The target is the HicB-like antitoxin of toxin-antitoxin system domain-containing protein.

Target sequence: MERTFNIIIEKGESGYYISEVIGLPGCHTQATTIDELINRTKEAILLYLEVNQEALYPTTQFLELQQIKVTA

Starting antibody Fv, numbered sequentially along each chain: VH: EVQLVESGGGLVQPGGSLRLSCAASGFTLRRYRIHWVRQAPGKGLEWVAYINAQIDDIYYADSVKGRFTISADTSKNTAYLQMNSLRAEDTAVYYCARQAFSFTGGGLSYHGFGYWGQGTLVTVSS VL: DIQMTQSPSSLSASVGDRVTITCRASQSIGYELAWYQQKPGKAPKLLIYSASTLQSGVPSRFSGSRSGTDFTLTISSLQPEDFATYYCQQNANSPYTFGQGTKVEIK

Predicted complex (target, then binder):
Amino acid sequence: MERTFNIIIEKGESGYYISEVIGLPGCHTQATTIDELINRTKEAILLYLEVNQEALYPTTQFLELQQIKVTA
Amino acid sequence: EVQLVESGGGLVQPGGSLRLSCAASGFTLRRYRIHWVRQAPGKGLEWVAYINAQIDDIYYADSVKGRFTISADTSKNTAYLQMNSLRAEDTAVYYCARQAFSFTGGGLSYHGFGYWGQGTLVTVSS
Amino acid sequence: DIQMTQSPSSLSASVGDRVTITCRASQSIGYELAWYQQKPGKAPKLLIYSASTLQSGVPSRFSGSRSGTDFTLTISSLQPEDFATYYCQQNANSPYTFGQGTKVEIK
Repeated sequence: MERTFNIIIEKGESGYYISEVIGLPGCHTQATTIDELINRTKEAILLYLEVNQEALYPTTQFLELQQIKVTA
Repeated sequence: EVQLVESGGGLVQPGGSLRLSCAASGFTLRRYRIHWVRQAPGKGLEWVAYINAQIDDIYYADSVKGRFTISADTSKNTAYLQMNSLRAEDTAVYYCARQAFSFTGGGLSYHGFGYWGQGTLVTVSS
Repeated sequence: DIQMTQSPSSLSASVGDRVTITCRASQSIGYELAWYQQKPGKAPKLLIYSASTLQSGVPSRFSGSRSGTDFTLTISSLQPEDFATYYCQQNANSPYTFGQGTKVEIK
């Protein structure tokens, strides 16, 4: 069964791009190119689901990503 | 115990074909990137190809594209390198290797090649 | 493709010497650099991964460091069993290229 996951990609230090997988707390990886990052992110998701099989059955639905400002 | 055992090397004429096998034991092959690395006599190491059978991810070095095909039979826990249109410069010991990684707290990091087979010799002579 | 330029191609040293081998990447690979030791007739053995992390079971006289795209393998006090050829390899992107190798000969 094919599943769709949403990811956030950020530029980190030392030439790395970093991915985080929405809905899979802690699932992340990094790579120096976007193409390799996508591959590693797929591999990370599959590893995550093997360890956390309950994550195959999400209880929430993705709607949007929004940026908000807060003065600290 | 993690082991990789290559087989299928031998003597072949230019233009010929061989299929190499990389039999894995002590781990599930489809969960790892499996690489082929070759070394011509008296020369350095040359990366050839890798497969991740779980996501059907396959890459080749330019020197072998169109001539070599990497594959896996996960039911046999074995990877293969089909070598066609062989040339003298393909003469080498062929190693298979497993790429190490860590998966900690949901984070994936790739490392070097931690396990290697003993190698199998391919000789292409005219 | 990422080119890995390793130097020197060979060196001779005495037991107890400090030995340094360098490897330069043609573009950024982050920390994704491995060092291998290979003895004649044997498969390569992983010494260091992620530029500076020592593989389990490898003696502490081996160390690695990074400055930008320049990487260094250091053997702090060369032992007779360290006679071998050493390779760097980038693990950042396919093709996962190796350096040309450095042959270390014990005088």

All structures and binding effects here are computed estimates, untested by experiment.

## Step 1: CDR-H3 and CDR-L3

We begin with VH Leu108→Arg + VL Asn91→Leu. VH Leu108 makes backbone hydrogen bonds to target His28 and Thr29 and rests against target Arg40, Glu43 and Ala44. VL Asn91 shares a backbone hydrogen bond with target Arg40.

The predicted verdict is strongly destabilizing for binding, so the starting design remains the parent, the best design so far. The variant cannot be placed reliably on the target. A positive charge beside target Arg40 may be responsible, but either substitution could be at fault.

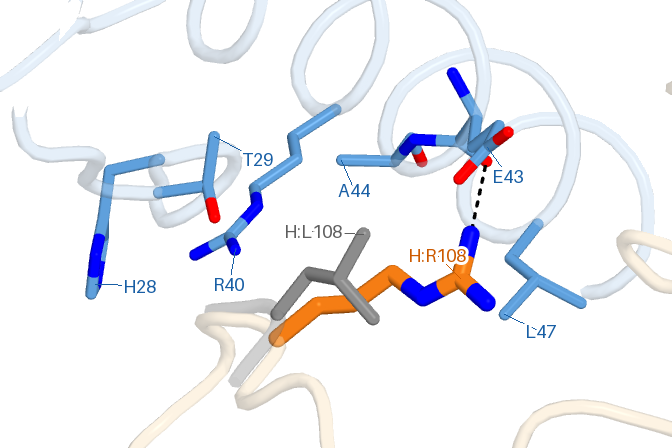
VH Leu108→Arg, with the old side chain gray, the new one orange, and target residues including His28, Arg40 and Ala44 blue. Here and below, any dashes link polar atoms that lie close in one sampled model; the text follows the consensus of the predictions, so the two can differ.

## Step 2: CDR-H1 and CDR-H3

Next is VH Arg31→Lys + VH Leu108→Gly + VH Tyr110→Phe. VH Arg31 packs and forms a salt bridge with target Glu50. VH Leu108 and Tyr110 both lie against target Arg40 and Glu43, and the tyrosine hydrogen-bonds to that glutamate.

The model says these substitutions weaken the interface, and the parent stays. The lysine keeps the salt bridge and the glycine the backbone bonds, but the leucine's packing and the tyrosine's hydrogen bond disappear. Either loss could matter.

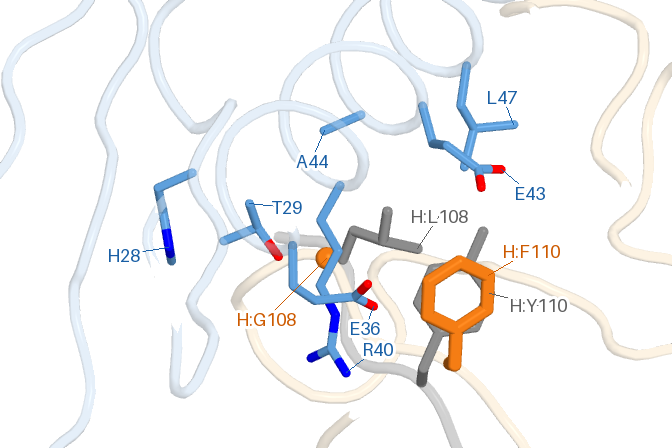
VH Leu108→Gly + VH Tyr110→Phe beside target Arg40, Glu43 and Ala44.

## Step 3: VH position 109

VH Ser109→Tyr replaces a residue with no lasting target contact.

If this substitution is made, the binder is expected to bind better, and the variant becomes the parent. The tyrosine hydrogen-bonds to target His28 and lies against target Gln30, while VH Leu108 gains contact with target Leu47. The ring probably reaches a surface too distant for serine.

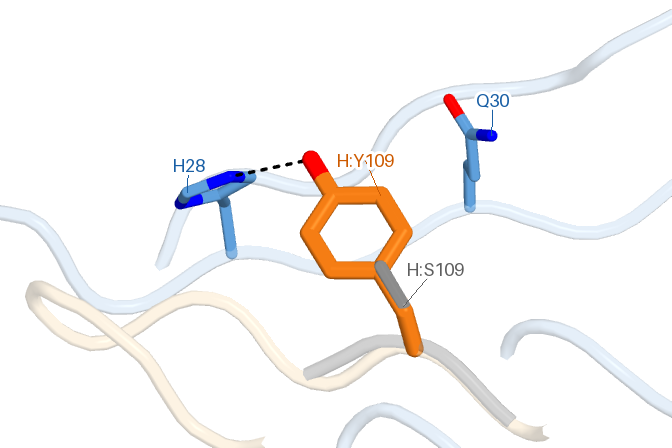
VH Ser109→Tyr with target His28 and Gln30.

## Step 4: CDR-H2 and CDR-H3

Consider VH Asp57→Ser + VH Gly106→Tyr. The aspartate hydrogen-bonds to target Asn39 and sits near the like charge of target Glu43. The glycine pairs backbone to backbone with target His28.

Computationally, this variant compares favorably with the parent and replaces it. VH Tyr106 keeps the backbone bond, covers target Gly26 and Tyr48, and hydrogen-bonds to target Asn52. VH Ser57 only grazes target Asn39. The gain may reflect added packing, relieved repulsion, or both.

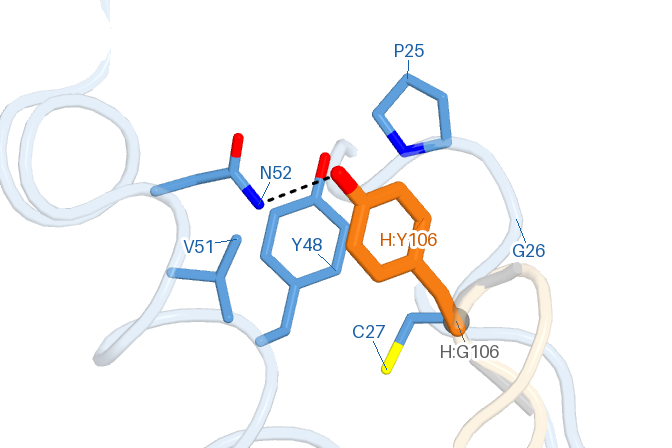
VH Gly106→Tyr near target Gly26, Tyr48 and Asn52.

## Step 5: CDR-H2, CDR-H3 and CDR-L1

Now take VH Asn52→Asp + VH Tyr106→Gly + VL Gly30→Ile. The asparagine hydrogen-bonds to target Glu43, the tyrosine makes the contacts just described, and VL Gly30 brushes target Ser14, Tyr16 and Thr32.

With these modifications, predicted affinity holds steady, and the parent is kept. VH Asp52 brings negative charge against target Glu43, and VH Gly106 retains only the backbone bond. VL Ile30 packs against target Ser14, Gly15, Tyr16 and Thr32. Gains and losses may cancel, or each may be small.

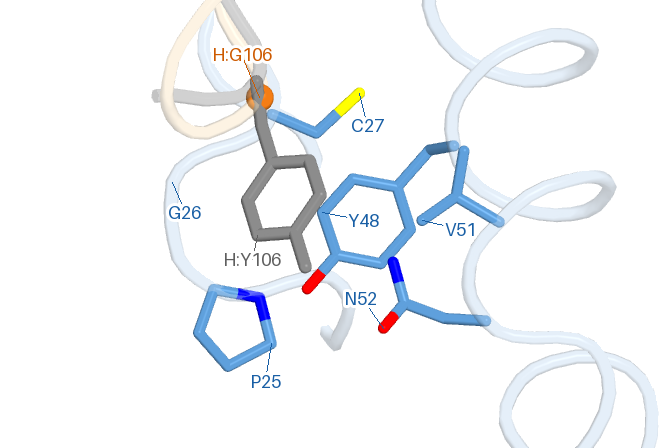
VH Tyr106→Gly near target Gly26, Tyr48 and Asn52.

## Step 6: CDR-H2 and CDR-L3

The substitutions are VH Ile55→Gln + VL Ala92→Leu. The isoleucine lies on the target helix at Asn39, Lys42 and Glu43, and the alanine shares a backbone hydrogen bond with target Arg40.

This variant is predicted to engage the target far less strongly than the parent and is dropped. VL Leu92 adds contact with target Gln30, Ala31 and Thr32, but VH Gln55 finds no stable partner, and VH Tyr106 loses its backbone bond to target His28. Lost hydrophobic contact with the helix is a plausible cause, though the leucine might also shift the fit.

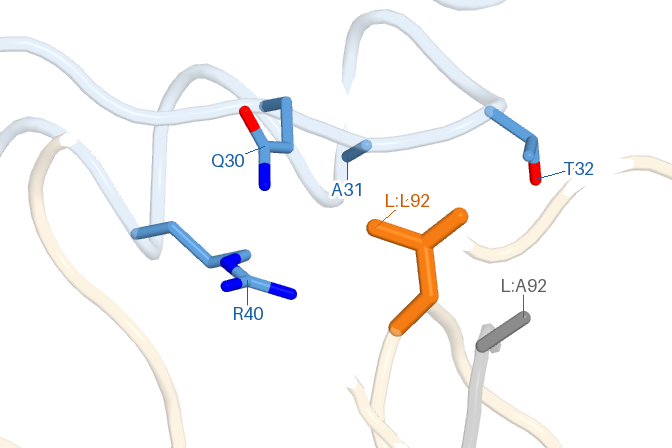
VL Ala92→Leu with target Gln30, Ala31, Thr32 and Arg40.

## Step 7: VH positions 54 and 107

In VH Gln54→Trp + VH Gly107→Asp, the outgoing glutamine contacts target Leu46, and the glycine skims target Gly26 and His28.

The predicted verdict is neutral for binding, and the parent stands. The tryptophan spans target Leu46, Leu47 and Glu50, while the aspartate remains peripheral. VH Leu108 loses target Leu47 and VH Tyr109 its bond to target His28, perhaps offsetting the wider coverage.

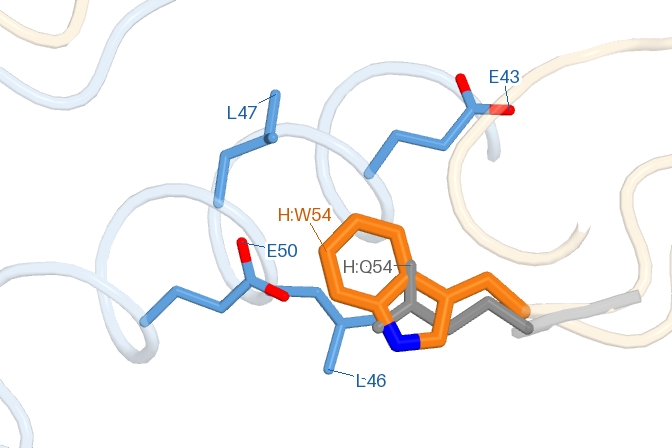
VH Gln54→Trp with target Glu43, Leu46, Leu47 and Glu50.

## Step 8: CDR-H2 and CDR-L1

This step combines VH Asn52→Gly + VH Gln54→Leu + VL Gly30→Ile. The asparagine bonds to target Glu43, the glutamine meets target Leu46, and VL Gly30 lightly touches target Ser14, Tyr16 and Thr32.

The model says the combination strengthens the interface, and it becomes the parent. VH Gly52 gives up the bond, but VH Leu54 spreads across target Glu43, Leu46 and Leu47. VL Ile30 packs as in step 5, and VH Arg30 gains a salt bridge to target Glu50. Better nonpolar contact is a likely reason, although no substitution is isolated.

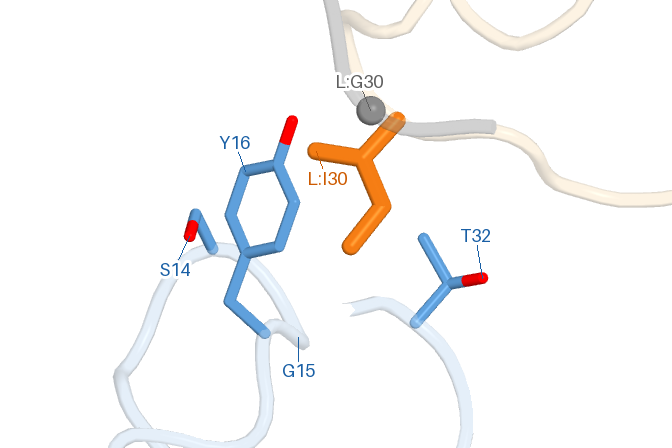
VL Gly30→Ile with target Ser14, Gly15, Tyr16 and Thr32.

## Step 9: VL position 30

VL Ile30→Gly removes the side chain lying against target Ser14, Gly15, Tyr16 and Thr32.

If this reversion is made, the binder is expected to bind about equally well, and the parent keeps its isoleucine. Glycine makes only glancing contact, while VL Ala92 trades packing at target Thr32 for a backbone bond with target Arg40. The gain in step 8 therefore probably comes mainly from the VH pair.

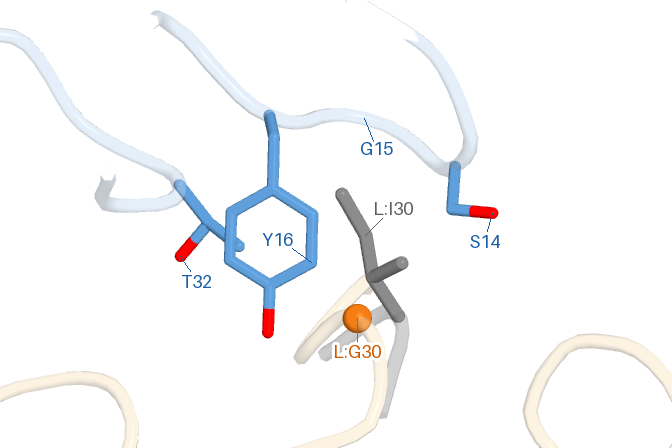
VL Ile30→Gly with target Ser14, Gly15, Tyr16 and Thr32.

## Step 10: CDR-H3, CDR-L1 and CDR-L3

Next comes VH Leu108→Ile + VL Glu32→Asp + VL Ser94→Asp. The leucine rests on target Arg40, Glu43 and Ala44. VL Glu32 contacts target Tyr16 and forms a salt bridge with target Arg40, while the serine has no regular partner.

Computationally, the variant compares very unfavorably with the parent and is discarded. VH Ile108 keeps the backbone bonds but packs against target Ala44 and Leu47, and VH Phe103 loses both of these and target Tyr48. The shorter VL Asp32 lacks the salt bridge, and VL Asp94 approaches the like charge of target Glu36. Disturbed packing and poorer charge pairing may both contribute.

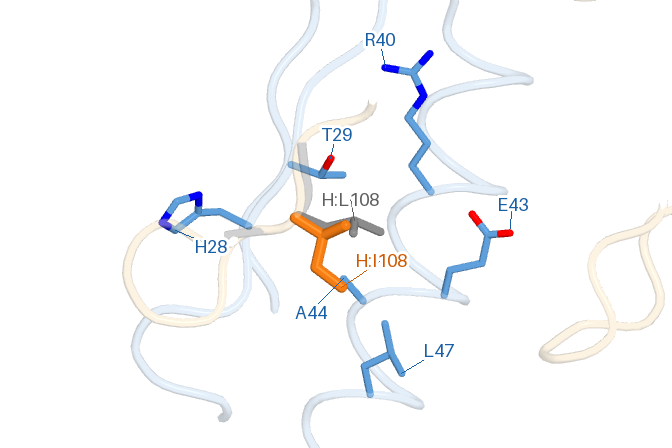
VH Leu108→Ile near target Arg40, Glu43, Ala44 and Leu47.

## Step 11: VH position 59

VH Tyr59→Phe takes the hydroxyl from a residue that hydrogen-bonds to target Asn39.

With this modification, computed affinity holds steady, and the parent is retained. Phenylalanine hardly reaches target Asn39, suggesting that the bond is worth little, perhaps because water can replace it.

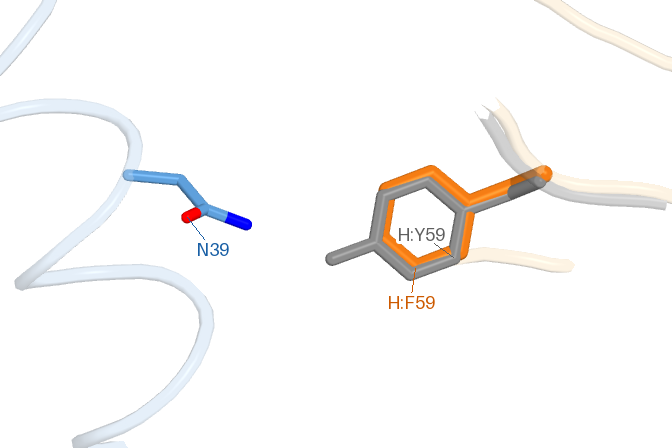
VH Tyr59→Phe beside target Asn39.

## Step 12: CDR-H3 and CDR-L3

Consider VH Tyr106→Lys + VH Tyr110→Lys + VL Ala92→Gln. VH Tyr106 covers target Gly26, Cys27 and Tyr48, VH Tyr110 covers target Arg40 and Glu43, and the alanine meets target Thr32.

The variant is predicted to engage the target far less strongly than the parent, which stays. No dependable bound structure emerges, so new contacts cannot explain the result. Exchanging two broad rings for flexible, charged chains plausibly costs packing.

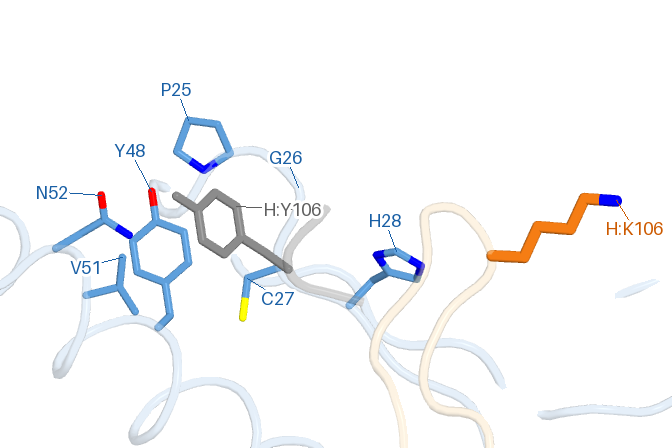
VH Tyr106→Lys, with the variant laid onto the parent's pose, near target Gly26, Cys27 and Tyr48.

## Step 13: VH position 30

VH Arg30→Ile replaces a salt-bridge partner of target Glu50.

The predicted verdict is neutral, leaving the parent in place. Isoleucine makes no persistent contact, but VH Arg31, already paired with target Glu50, now packs against it too. One arginine appears to be enough here.

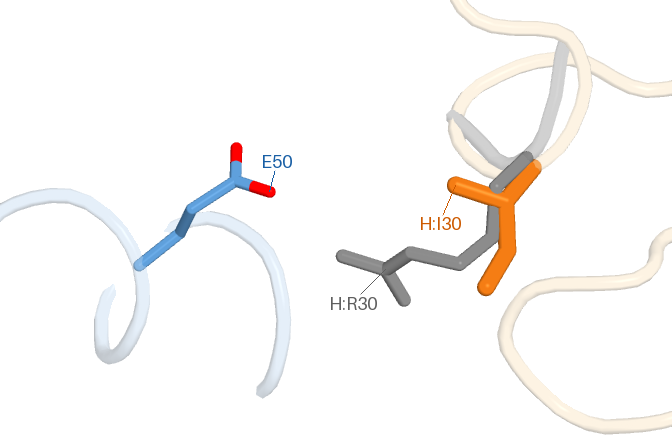
VH Arg30→Ile with target Glu50.

## Step 14: VH positions 54, 108 and 109

Now take VH Leu54→Gln + VH Leu108→Ala + VH Tyr109→Phe. Both leucines lie on the target helix between Arg40 and Leu47. The tyrosine contacts target Gln30 and hydrogen-bonds to target His28.

The model says this set greatly weakens the interface, and it is not kept. VH Gln54 reaches only target Leu46, VH Ala108 retains only backbone bonds, and VH Phe109 just brushes target Gln30. Thinner contact at three sites probably adds up, though their shares are unknown.

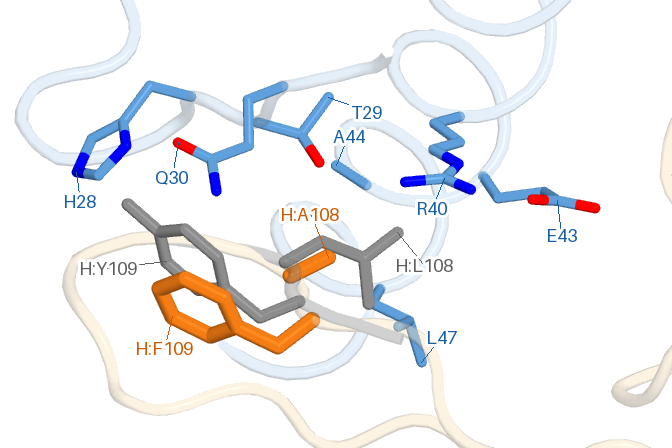
VH Leu108→Ala + VH Tyr109→Phe near target His28, Gln30, Arg40 and Ala44.

## Step 15: VH positions 106 and 109

In VH Tyr106→Ile + VH Tyr109→His, the first tyrosine covers target Gly26, Cys27 and Tyr48 and bonds to target His28 and Asn52. The second engages target His28 and Gln30.

If both are replaced, the binder is expected to bind worse, so the parent remains. VH Ile106 merely grazes target His28, and VH His109 keeps only target Gln30. The smaller side chains seem unable to match tyrosine's reach and hydrogen bonding.

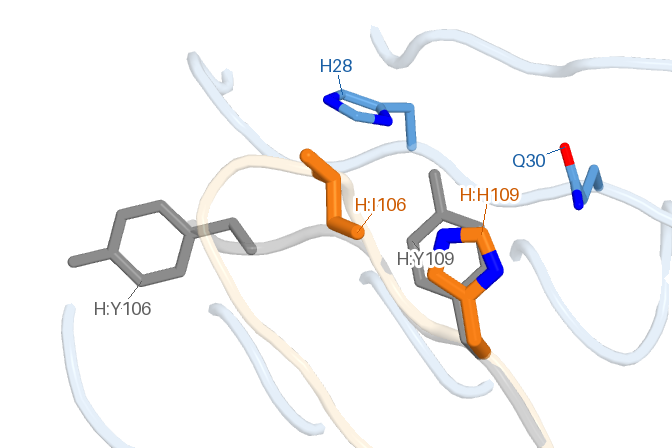
VH Tyr106→Ile + VH Tyr109→His, with the parent laid onto the new pose, beside target His28 and Gln30.

## Step 16: VH position 110

VH Tyr110→Gln changes a residue that lies against target Arg40 and Glu43 and hydrogen-bonds to the latter.

Computationally, this variant compares very unfavorably with the parent and is set aside. Glutamine keeps the hydrogen bond and contact with target Arg40 but no longer packs against target Glu43, and VH Tyr106 loses target Cys27. Since the bond survives, the ring's broad surface is probably what matters.

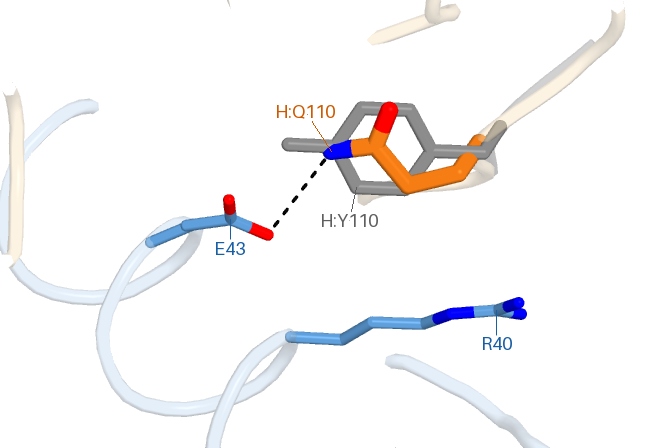
VH Tyr110→Gln with target Arg40 and Glu43.

## What the predictions favor

The best design is that of step 8, predicted to bind far better than the start. It carries VH Asn52→Gly + VH Gln54→Leu + VH Asp57→Ser + VH Gly106→Tyr + VH Ser109→Tyr + VL Gly30→Ile.

Final sequence: VH: EVQLVESGGGLVQPGGSLRLSCAASGFTLRRYRIHWVRQAPGKGLEWVAYIGALIDSIYYADSVKGRFTISADTSKNTAYLQMNSLRAEDTAVYYCARQAFSFTGYGLYYHGFGYWGQGTLVTVSS VL: DIQMTQSPSSLSASVGDRVTITCRASQSIIYELAWYQQKPGKAPKLLIYSASTLQSGVPSRFSGSRSGTDFTLTISSLQPEDFATYYCQQNANSPYTFGQGTKVEIK

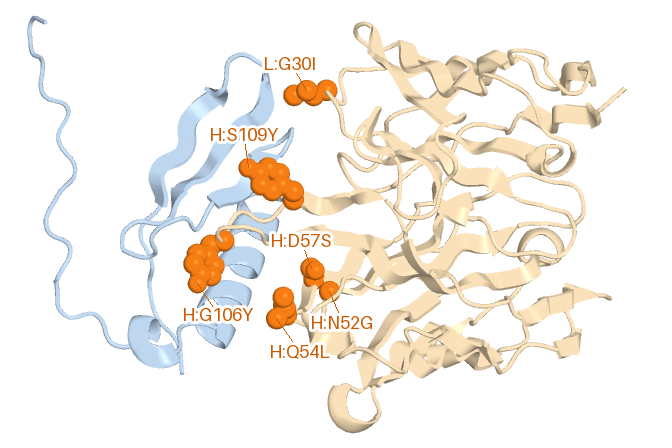
The final complex, with the target pale blue, the binder pale orange, and side chains that differ from the start as orange spheres.

The predictions favor a CDR-H3 that pairs its backbone with the target strand at His28 and Thr29 while covering that strand and the nearby helix with large side chains. Single substitutions support tyrosine at VH 109 and 110. Leucine at VH 54 and 108, isoleucine at VH 55 and tyrosine at VH 106 also appear favored, though only from combined changes. VH Phe101 and Phe103 add nonpolar contact around target Leu47, but neither is varied.

Around this core, the best model pairs VH Arg31 with target Glu50, VH Arg33 with target Glu36 and Glu43, and VL Glu32 with target Arg40. VH 30, VH 59 and VL 30 each tolerate the substitution tried.

The predictions discourage shrinking or reshaping VH Leu108, exchanging core rings or nonpolar side chains for flexible polar ones and, less certainly, adding negative charge near target Glu36. Above all, they favor close packing along the target helix from Arg40 to Tyr48, which hydrogen bonds alone do not appear to replace.